User: The target is a cyclophilin-like domain-containing protein from Pseudomonadota.

Target sequence: MKINVIANGKTLSATISNGTSAQDFYKMLPLELELSDYAGEEKISYLPRKLDVSQEPSGVSASIGDINYYAPWGNLAIFYKPHEKSRGLVHLGKFDGDFSAILSGEKIKVRLEKAE

Starting minibinder: QRITLEEYRERAKRKFVERAKGAKKSEHRDILTDVTEELEARFGDQFSFAELQQAFRLLAGDYDELMAYVKAHQ

Predicted starting complex, target first:
Amino acid sequence: MKINVIANGKTLSATISNGTSAQDFYKMLPLELELSDYAGEEKISYLPRKLDVSQEPSGVSASIGDINYYAPWGNLAIFYKPHEKSRGLVHLGKFDGDFSAILSGEKIKVRLEKAE
Amino acid sequence: QRITLEEYRERAKRKFVERAKGAKKSEHRDILTDVTEELEARFGDQFSFAELQQAFRLLAGDYDELMAYVKAHQ
Repeated sequence: MKINVIANGKTLSATISNGTSAQDFYKMLPLELELSDYAGEEKISYLPRKLDVSQEPSGVSASIGDINYYAPWGNLAIFYKPHEKSRGLVHLGKFDGDFSAILSGEKIKVRLEKAE
Repeated sequence: QRITLEEYRERAKRKFVERAKGAKKSEHRDILTDVTEELEARFGDQFSFAELQQAFRLLAGDYDELMAYVKAHQ
């Protein structure tokens, strides 16, 4: 399943994975979020509810362009640096290509919606 | 055993800082998970999800400041 991420007038494409948490996230769309930088490695925003992570592994590693969820805080976490496997991270999807538009500035408003 | 949201934030911050000293940057996420789970086990039932997210937003800002401090003093 594909989603659109709209930032600064640009439409970015991402693919949502088949996991139950990723499907739960997909059901929340559309969302309007403000992404802010965290730790120089991620763009984050807090989701309006917890995702169901009961069927997910206890943690995952992150690659550049991954759209993950950090279960302990309940936030979306988009990685622009790699990260070793960490407990609490859940994979939701990945950008299909260039996603640099969301890296512009410390805070950026985005809209996430299901792609047709 | 009751605490304020501000005390929750401050305890999380202290626990993270104490454990992050001498740890690699790659280990900070697991430390954060441990600290969060420990506090949730003791105090989490005192707060709604929305209240905890308010604390987490402030902690995210604290981490940026703390990481800048640690980097500047390595």

Model: All structures and outcomes here are computed predictions, and real binding may differ.

User: What do Lys25→Gly and Asp30→Tyr do together in the binder's second helix?

Model: Predicted affinity decreases sharply. Originally, Lys25 forms a salt bridge with target Glu41, and Asp30 hydrogen-bonds to the backbone of target Arg87. The mutant cannot be placed reliably on the target, so its contacts are unknown and neither substitution can be singled out.

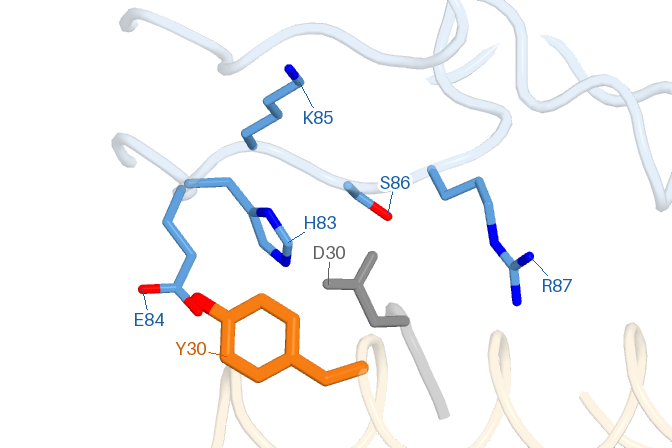
Asp30→Tyr near target Ser86 and Arg87, with the old side chain gray, the new one orange and target residues blue. Each close-up shows one of several predicted models, with close polar atoms joined by dashes; the text follows the consensus of the predictions, so the two can differ.

User: What about Phe49→Tyr, in the third helix?

Model: Predicted binding is essentially unchanged. Either ring rests against the target's loop residues Arg49 and Lys50, and the hydroxyl finds no new partner.

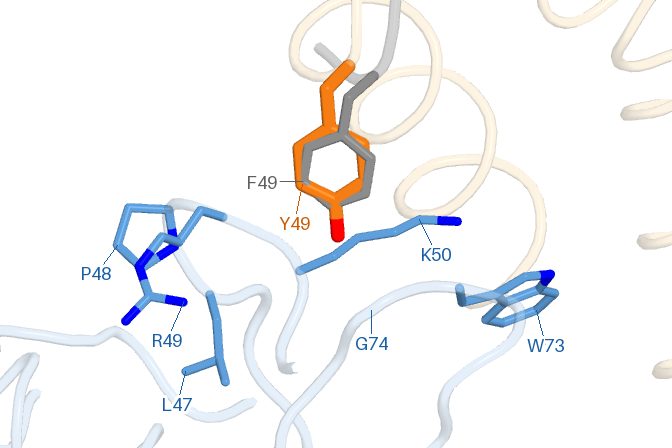
Phe49→Tyr beside target Arg49 and Lys50.

User: And Phe49→Trp?

Model: This is a better predicted binder and becomes the current lead. The larger ring keeps target Lys50 and trades Arg49 for Trp73 and Gly74. Its extra reach probably lets it cover surface that phenylalanine and tyrosine miss.

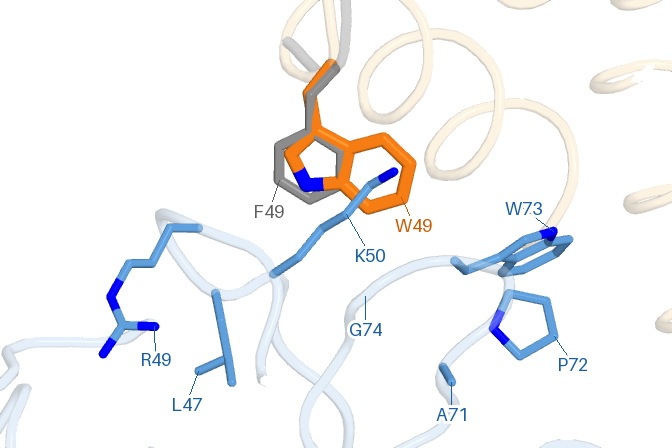
Phe49→Trp with target Lys50, Trp73 and Gly74.

User: How does Asp34→Glu with Tyr63→Met compare with that lead?

Model: Predicted binding is greatly reduced. Glu34 keeps the negative charge but loses the salt bridge to target Arg87, while Met63 only grazes target Tyr38, where tyrosine packed. Binder Arg29 also leaves target His83, Ser86 and Leu89. Either substitution could be responsible.

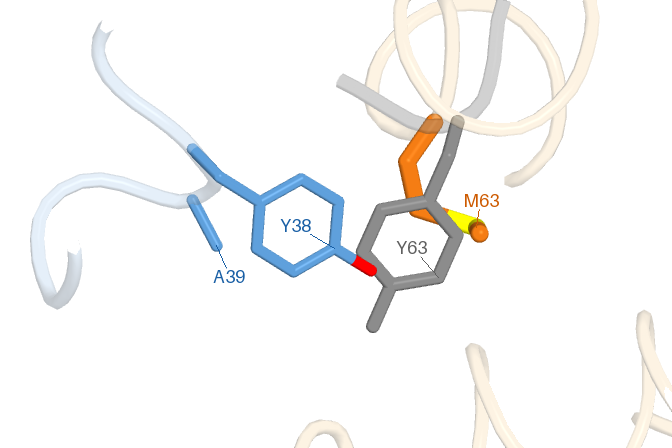
Tyr63→Met near target Tyr38 and Ala39.

User: What happens with Glu40→Ser?

Model: It is predicted to impair binding. Glu40, in the second helix, only brushes target Pro72, and serine makes no lasting contact. The cost may be indirect, since binder Arg29 again loses its packing against target His83, Ser86 and Leu89.

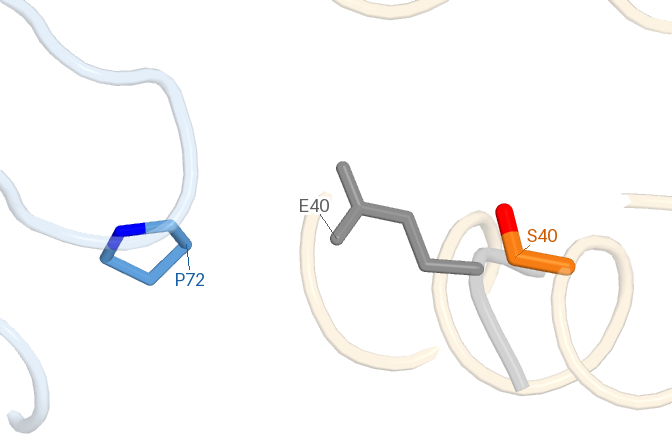
Glu40→Ser near target Pro72.

User: What about Ser26→Ala, Phe56→Tyr and Leu58→Ile together?

Model: Predicted affinity increases, and all three enter the current lead. Ala26 has less contact with target Glu84 than serine did. Tyr56 keeps the backbone hydrogen bond to target Tyr46 and the packing on Trp73, but stops packing on Tyr46. Neither side chain at 58 engages the target. Binder Tyr63 newly reaches target Ala39, but the contacts do not clearly explain the gain.

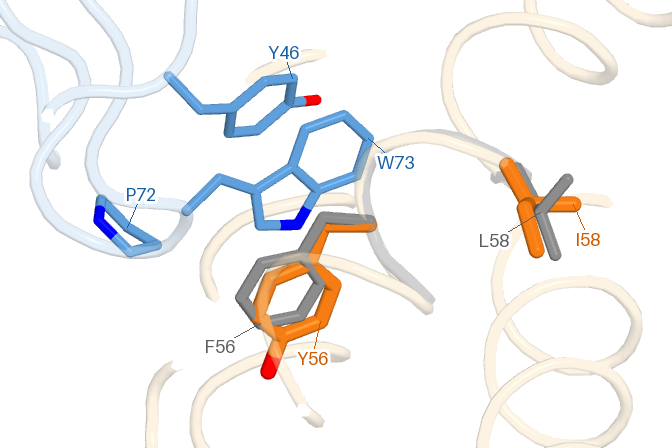
Phe56→Tyr and Leu58→Ile, shown with target Tyr46, Pro72 and Trp73.

User: And Arg57→Lys with Ala60→Gly?

Model: Predicted affinity stays about level, so the lead stands. Lysine lies against target Tyr46 as arginine does. Glycine gives up most of alanine's contact with target Tyr38 and Trp73, at little apparent cost.

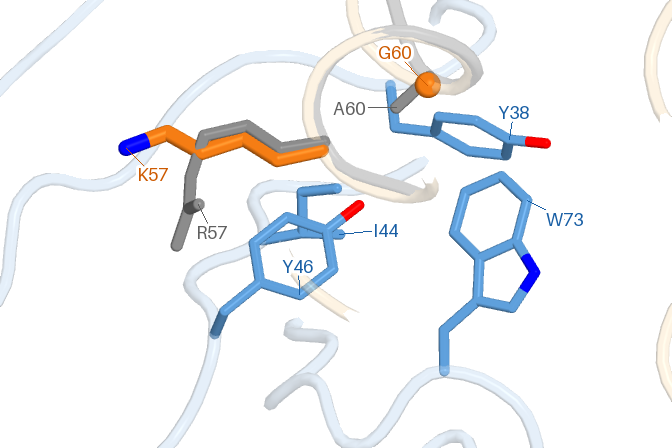
Arg57→Lys and Ala60→Gly near target Tyr38, Tyr46 and Trp73.

User: What do Arg29→Lys and Tyr56→Arg do?

Model: They give a much poorer predicted binder. Lys29 retains the salt bridge to target Glu42 but leaves His83, Ser86 and Leu89. Arg56 loses its contacts with target Tyr46 and Trp73, bonding to the Pro72 backbone instead. The binder shifts, and its Thr33 loses hydrogen bonds to target Tyr70 and Arg87. Preserving that salt bridge is evidently not enough for this pair.

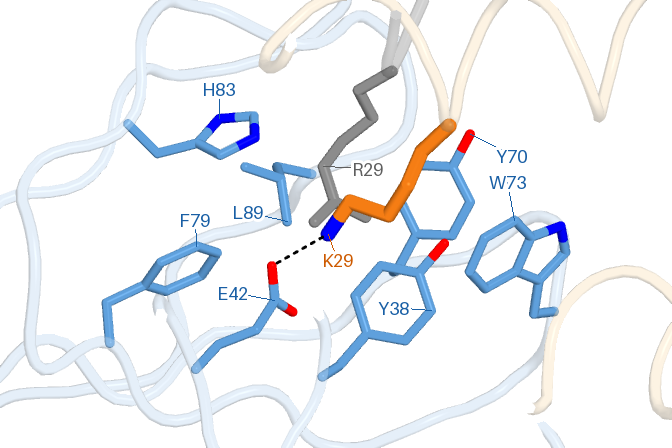
Arg29→Lys among target Tyr38, Glu42, Tyr70 and His83.

User: What about Arg57→Lys alone?

Model: Predicted binding is about the same, and the lead keeps arginine. Both long side chains can lay their carbon stems against target Tyr46, which may be why they are interchangeable.

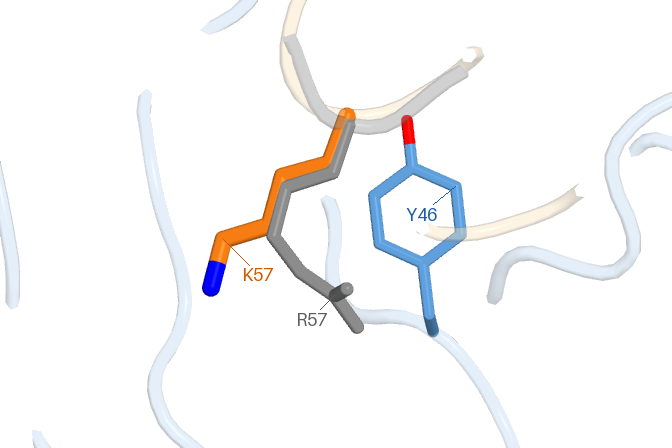
Arg57→Lys beside target Tyr46.

User: And Arg29→Tyr?

Model: Predicted affinity decreases steeply. Tyrosine still packs against target Tyr70, His83 and Ser86, but the Glu42 salt bridge becomes a neutral hydrogen bond, and the Leu89 contact and His83 hydrogen bond disappear. This single substitution suggests that the site favors arginine's combination of charge, reach and hydrogen bonding.

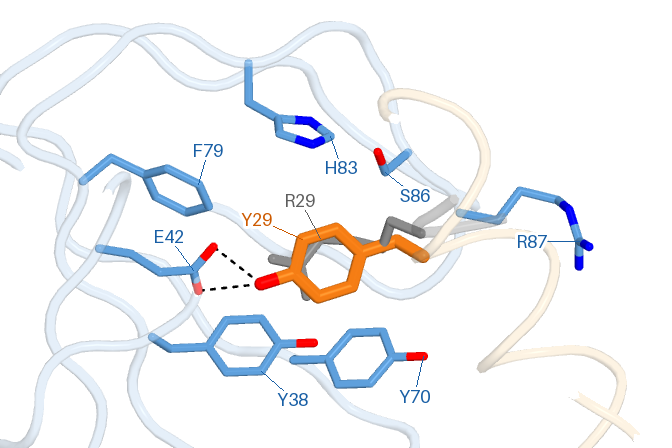
Arg29→Tyr among target Glu42, Tyr70, His83 and Ser86.

User: How do Tyr56→Leu, Ala60→Leu and Asp64→Ile fare?

Model: Together they are predicted to impair binding severely. Leu56 keeps target Trp73 but loses the backbone bond to Tyr46. Leu60 extends to target Ile44 and Tyr46. Ile64 removes a possible repulsion with target Asp37, but also a hydrogen bond to the Ala39 backbone. The added hydrophobic contact does not rescue the combination.

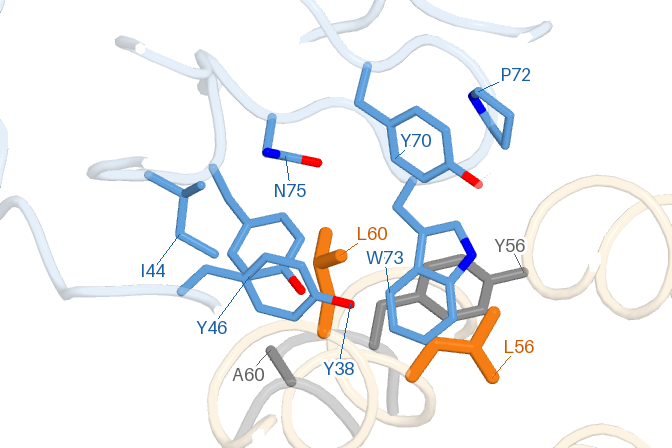
Tyr56→Leu and Ala60→Leu near target Tyr38, Ile44, Tyr46 and Trp73.

User: What does Ala60→Gly do by itself?

Model: Predicted binding is practically unchanged, and alanine stays. Glycine only skims target Tyr38, Tyr46 and Trp73, so alanine's methyl group seems to contribute little.

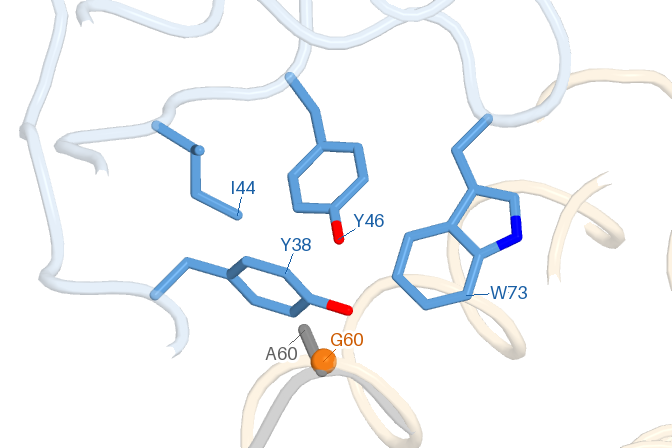
Ala60→Gly near target Tyr38, Tyr46 and Trp73.

User: And Arg57→Lys with Leu66→Ile?

Model: Predicted binding is improved, making this the current lead. Lys57 still rests on target Tyr46, and position 66, in the third helix, has no stable target contact before or after. Since Arg57→Lys alone was neutral, Ile66 or the pairing probably matters, though the contacts do not show how.

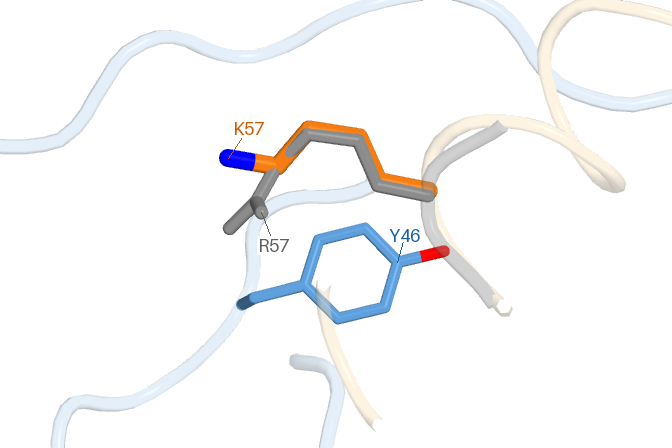
Arg57→Lys next to target Tyr46.

User: What about Arg29→Asp with Tyr63→Phe?

Model: This is a poorer predicted binder. Asp29 keeps target His83 and Ser86 but loses Glu42, Tyr70 and Leu89, and binder Thr33 lets go of target Arg87. Phe63 preserves the packing on target Tyr38 and Ala39. The shorter, oppositely charged residue at 29 is the likelier cause, though it is not tested alone.

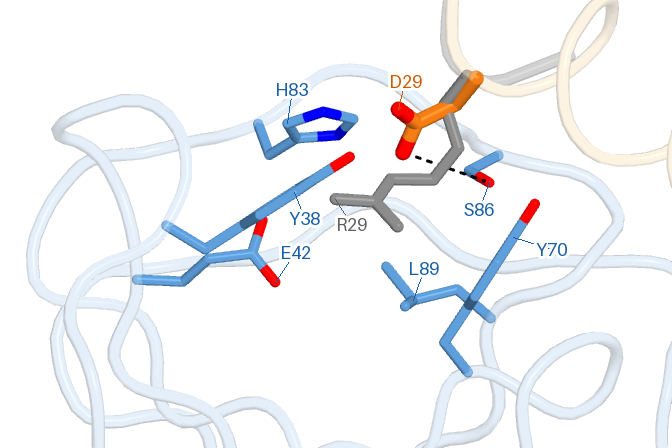
Arg29→Asp near target Glu42, His83 and Ser86.

User: And Arg29→Met with Ala60→Val?

Model: Predicted affinity decreases substantially. Methionine reproduces arginine's packing but cannot form its salt bridge to target Glu42, and the His83 hydrogen bond goes too. Val60 adds contact with target Ile44 and Trp73. Lost polar bonds at 29, crowding at 60, or both could explain the result.

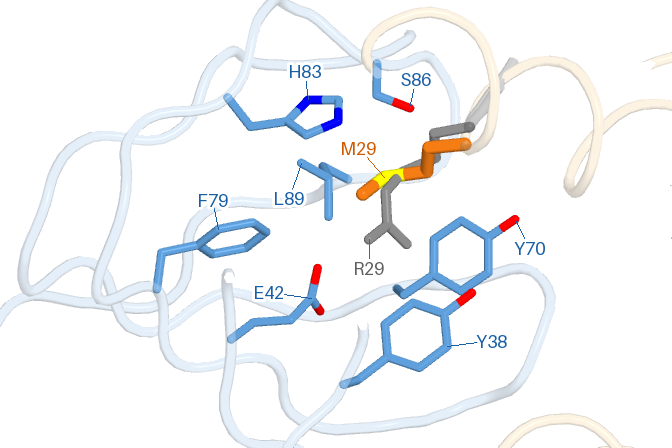
Arg29→Met among target Glu42, Tyr70, His83 and Leu89.

User: What happens with Lys25→Arg, Asp30→Leu and Gln53→Ser?

Model: Predicted binding is drastically reduced, and no dependable binding arrangement emerges. In the lead, Lys25 pairs with target Glu41, Asp30 forms a salt bridge and hydrogen bonds with Arg87, and Gln53 bonds to the backbone of Trp73 and Gly74. Leucine cannot supply aspartate's polar side-chain interactions, but each substitution's share is unknown.

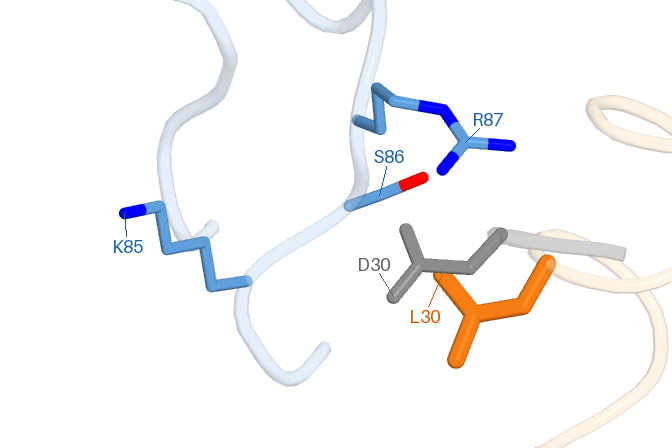
Asp30→Leu near target Ser86 and Arg87.

User: And Asp34→Asn with Gln53→Lys?

Model: Predicted affinity hardly moves, so the lead is retained. Asn34 swaps the salt bridge to target Arg87 for a hydrogen bond. Binder Asp30 also loses its salt bridge there, but binder Glu37 forms one, perhaps compensating. Lys53 leaves target Tyr46, Trp73 and Gly74 and bonds to the Leu47 backbone.

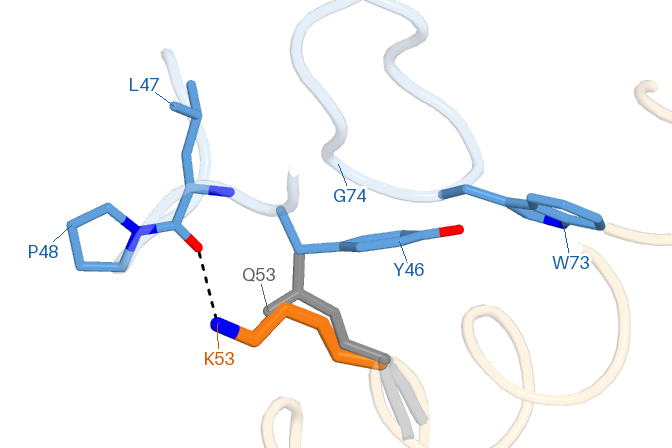
Gln53→Lys near target Tyr46, Leu47, Trp73 and Gly74.

User: What about Thr36→Ile, Leu59→Tyr and Tyr63→Trp?

Model: The mutant is a far poorer predicted binder. Ile36 still packs on target Pro72 and Trp73 but lacks the hydroxyl that bonds to Trp73. Tyr59 and Trp63 are larger yet reach no new partners, remaining on target Trp73 and on Tyr38 and Ala39, respectively. Binder Arg29 loses its hydrogen bond to target His83, and Glu37 replaces Asp30 in pairing with target Arg87. Lost polar bonds and added bulk may both contribute.

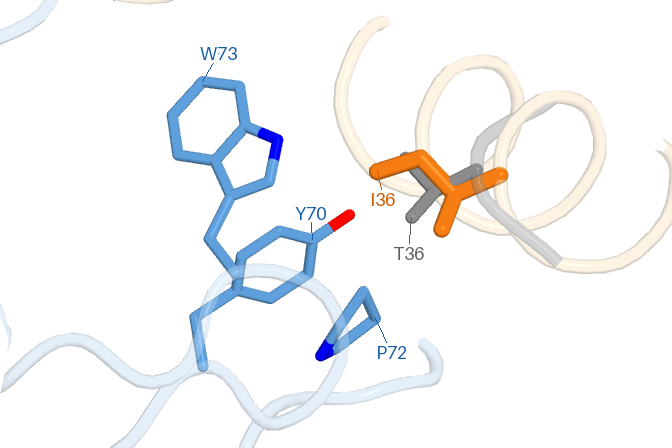
Thr36→Ile beside target Pro72 and Trp73.

User: Which design is best overall, and what does this target want?

Model: The best carries Ser26→Ala, Phe49→Trp, Phe56→Tyr, Arg57→Lys, Leu58→Ile and Leu66→Ile. It is a far better predicted binder than the start, with a confidently modelled interface.

Final sequence: QRITLEEYRERAKRKFVERAKGAKKAEHRDILTDVTEELEARFGDQFSWAELQQAYKILAGDYDEIMAYVKAHQ

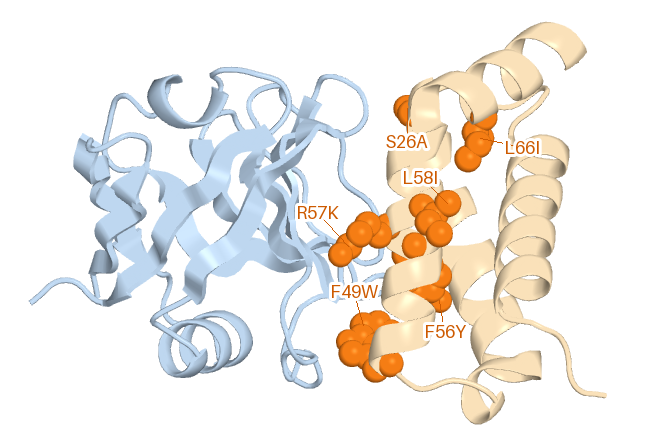
The final complex, with the target pale blue, the binder pale orange and side chains that differ from the start as orange spheres.

On the binder's second helix, the predictions favor Arg29, which pairs with target Glu42 while packing against Tyr70, His83, Ser86 and Leu89. Every mutant replacing it has lower predicted affinity. They also favor retaining Lys25 opposite target Glu41 and acidic or polar partners for target Arg87, here Asp30 and Asp34. Thr33 and Thr36, never changed alone, offer small hydrogen-bonding side chains to target Tyr70 and Trp73.

The target's exposed aromatics are covered mostly by nonpolar surfaces. Binder Leu32, Trp49, Tyr56 and Leu59 surround target Trp73, with tryptophan at 49 the only gain traced to a single substitution. Lysine or arginine at 57 suits target Tyr46, and Tyr63 covers target Tyr38. Position 60 accepts alanine or glycine, while 53 tolerates lysine in the pairing tested.

The predictions argue against trading polar bonds for hydrophobic bulk and, less certainly, against enlarging position 60 or removing the ring at 56 or 63. They also caution against treating peripheral residues such as binder Glu40 as free to change.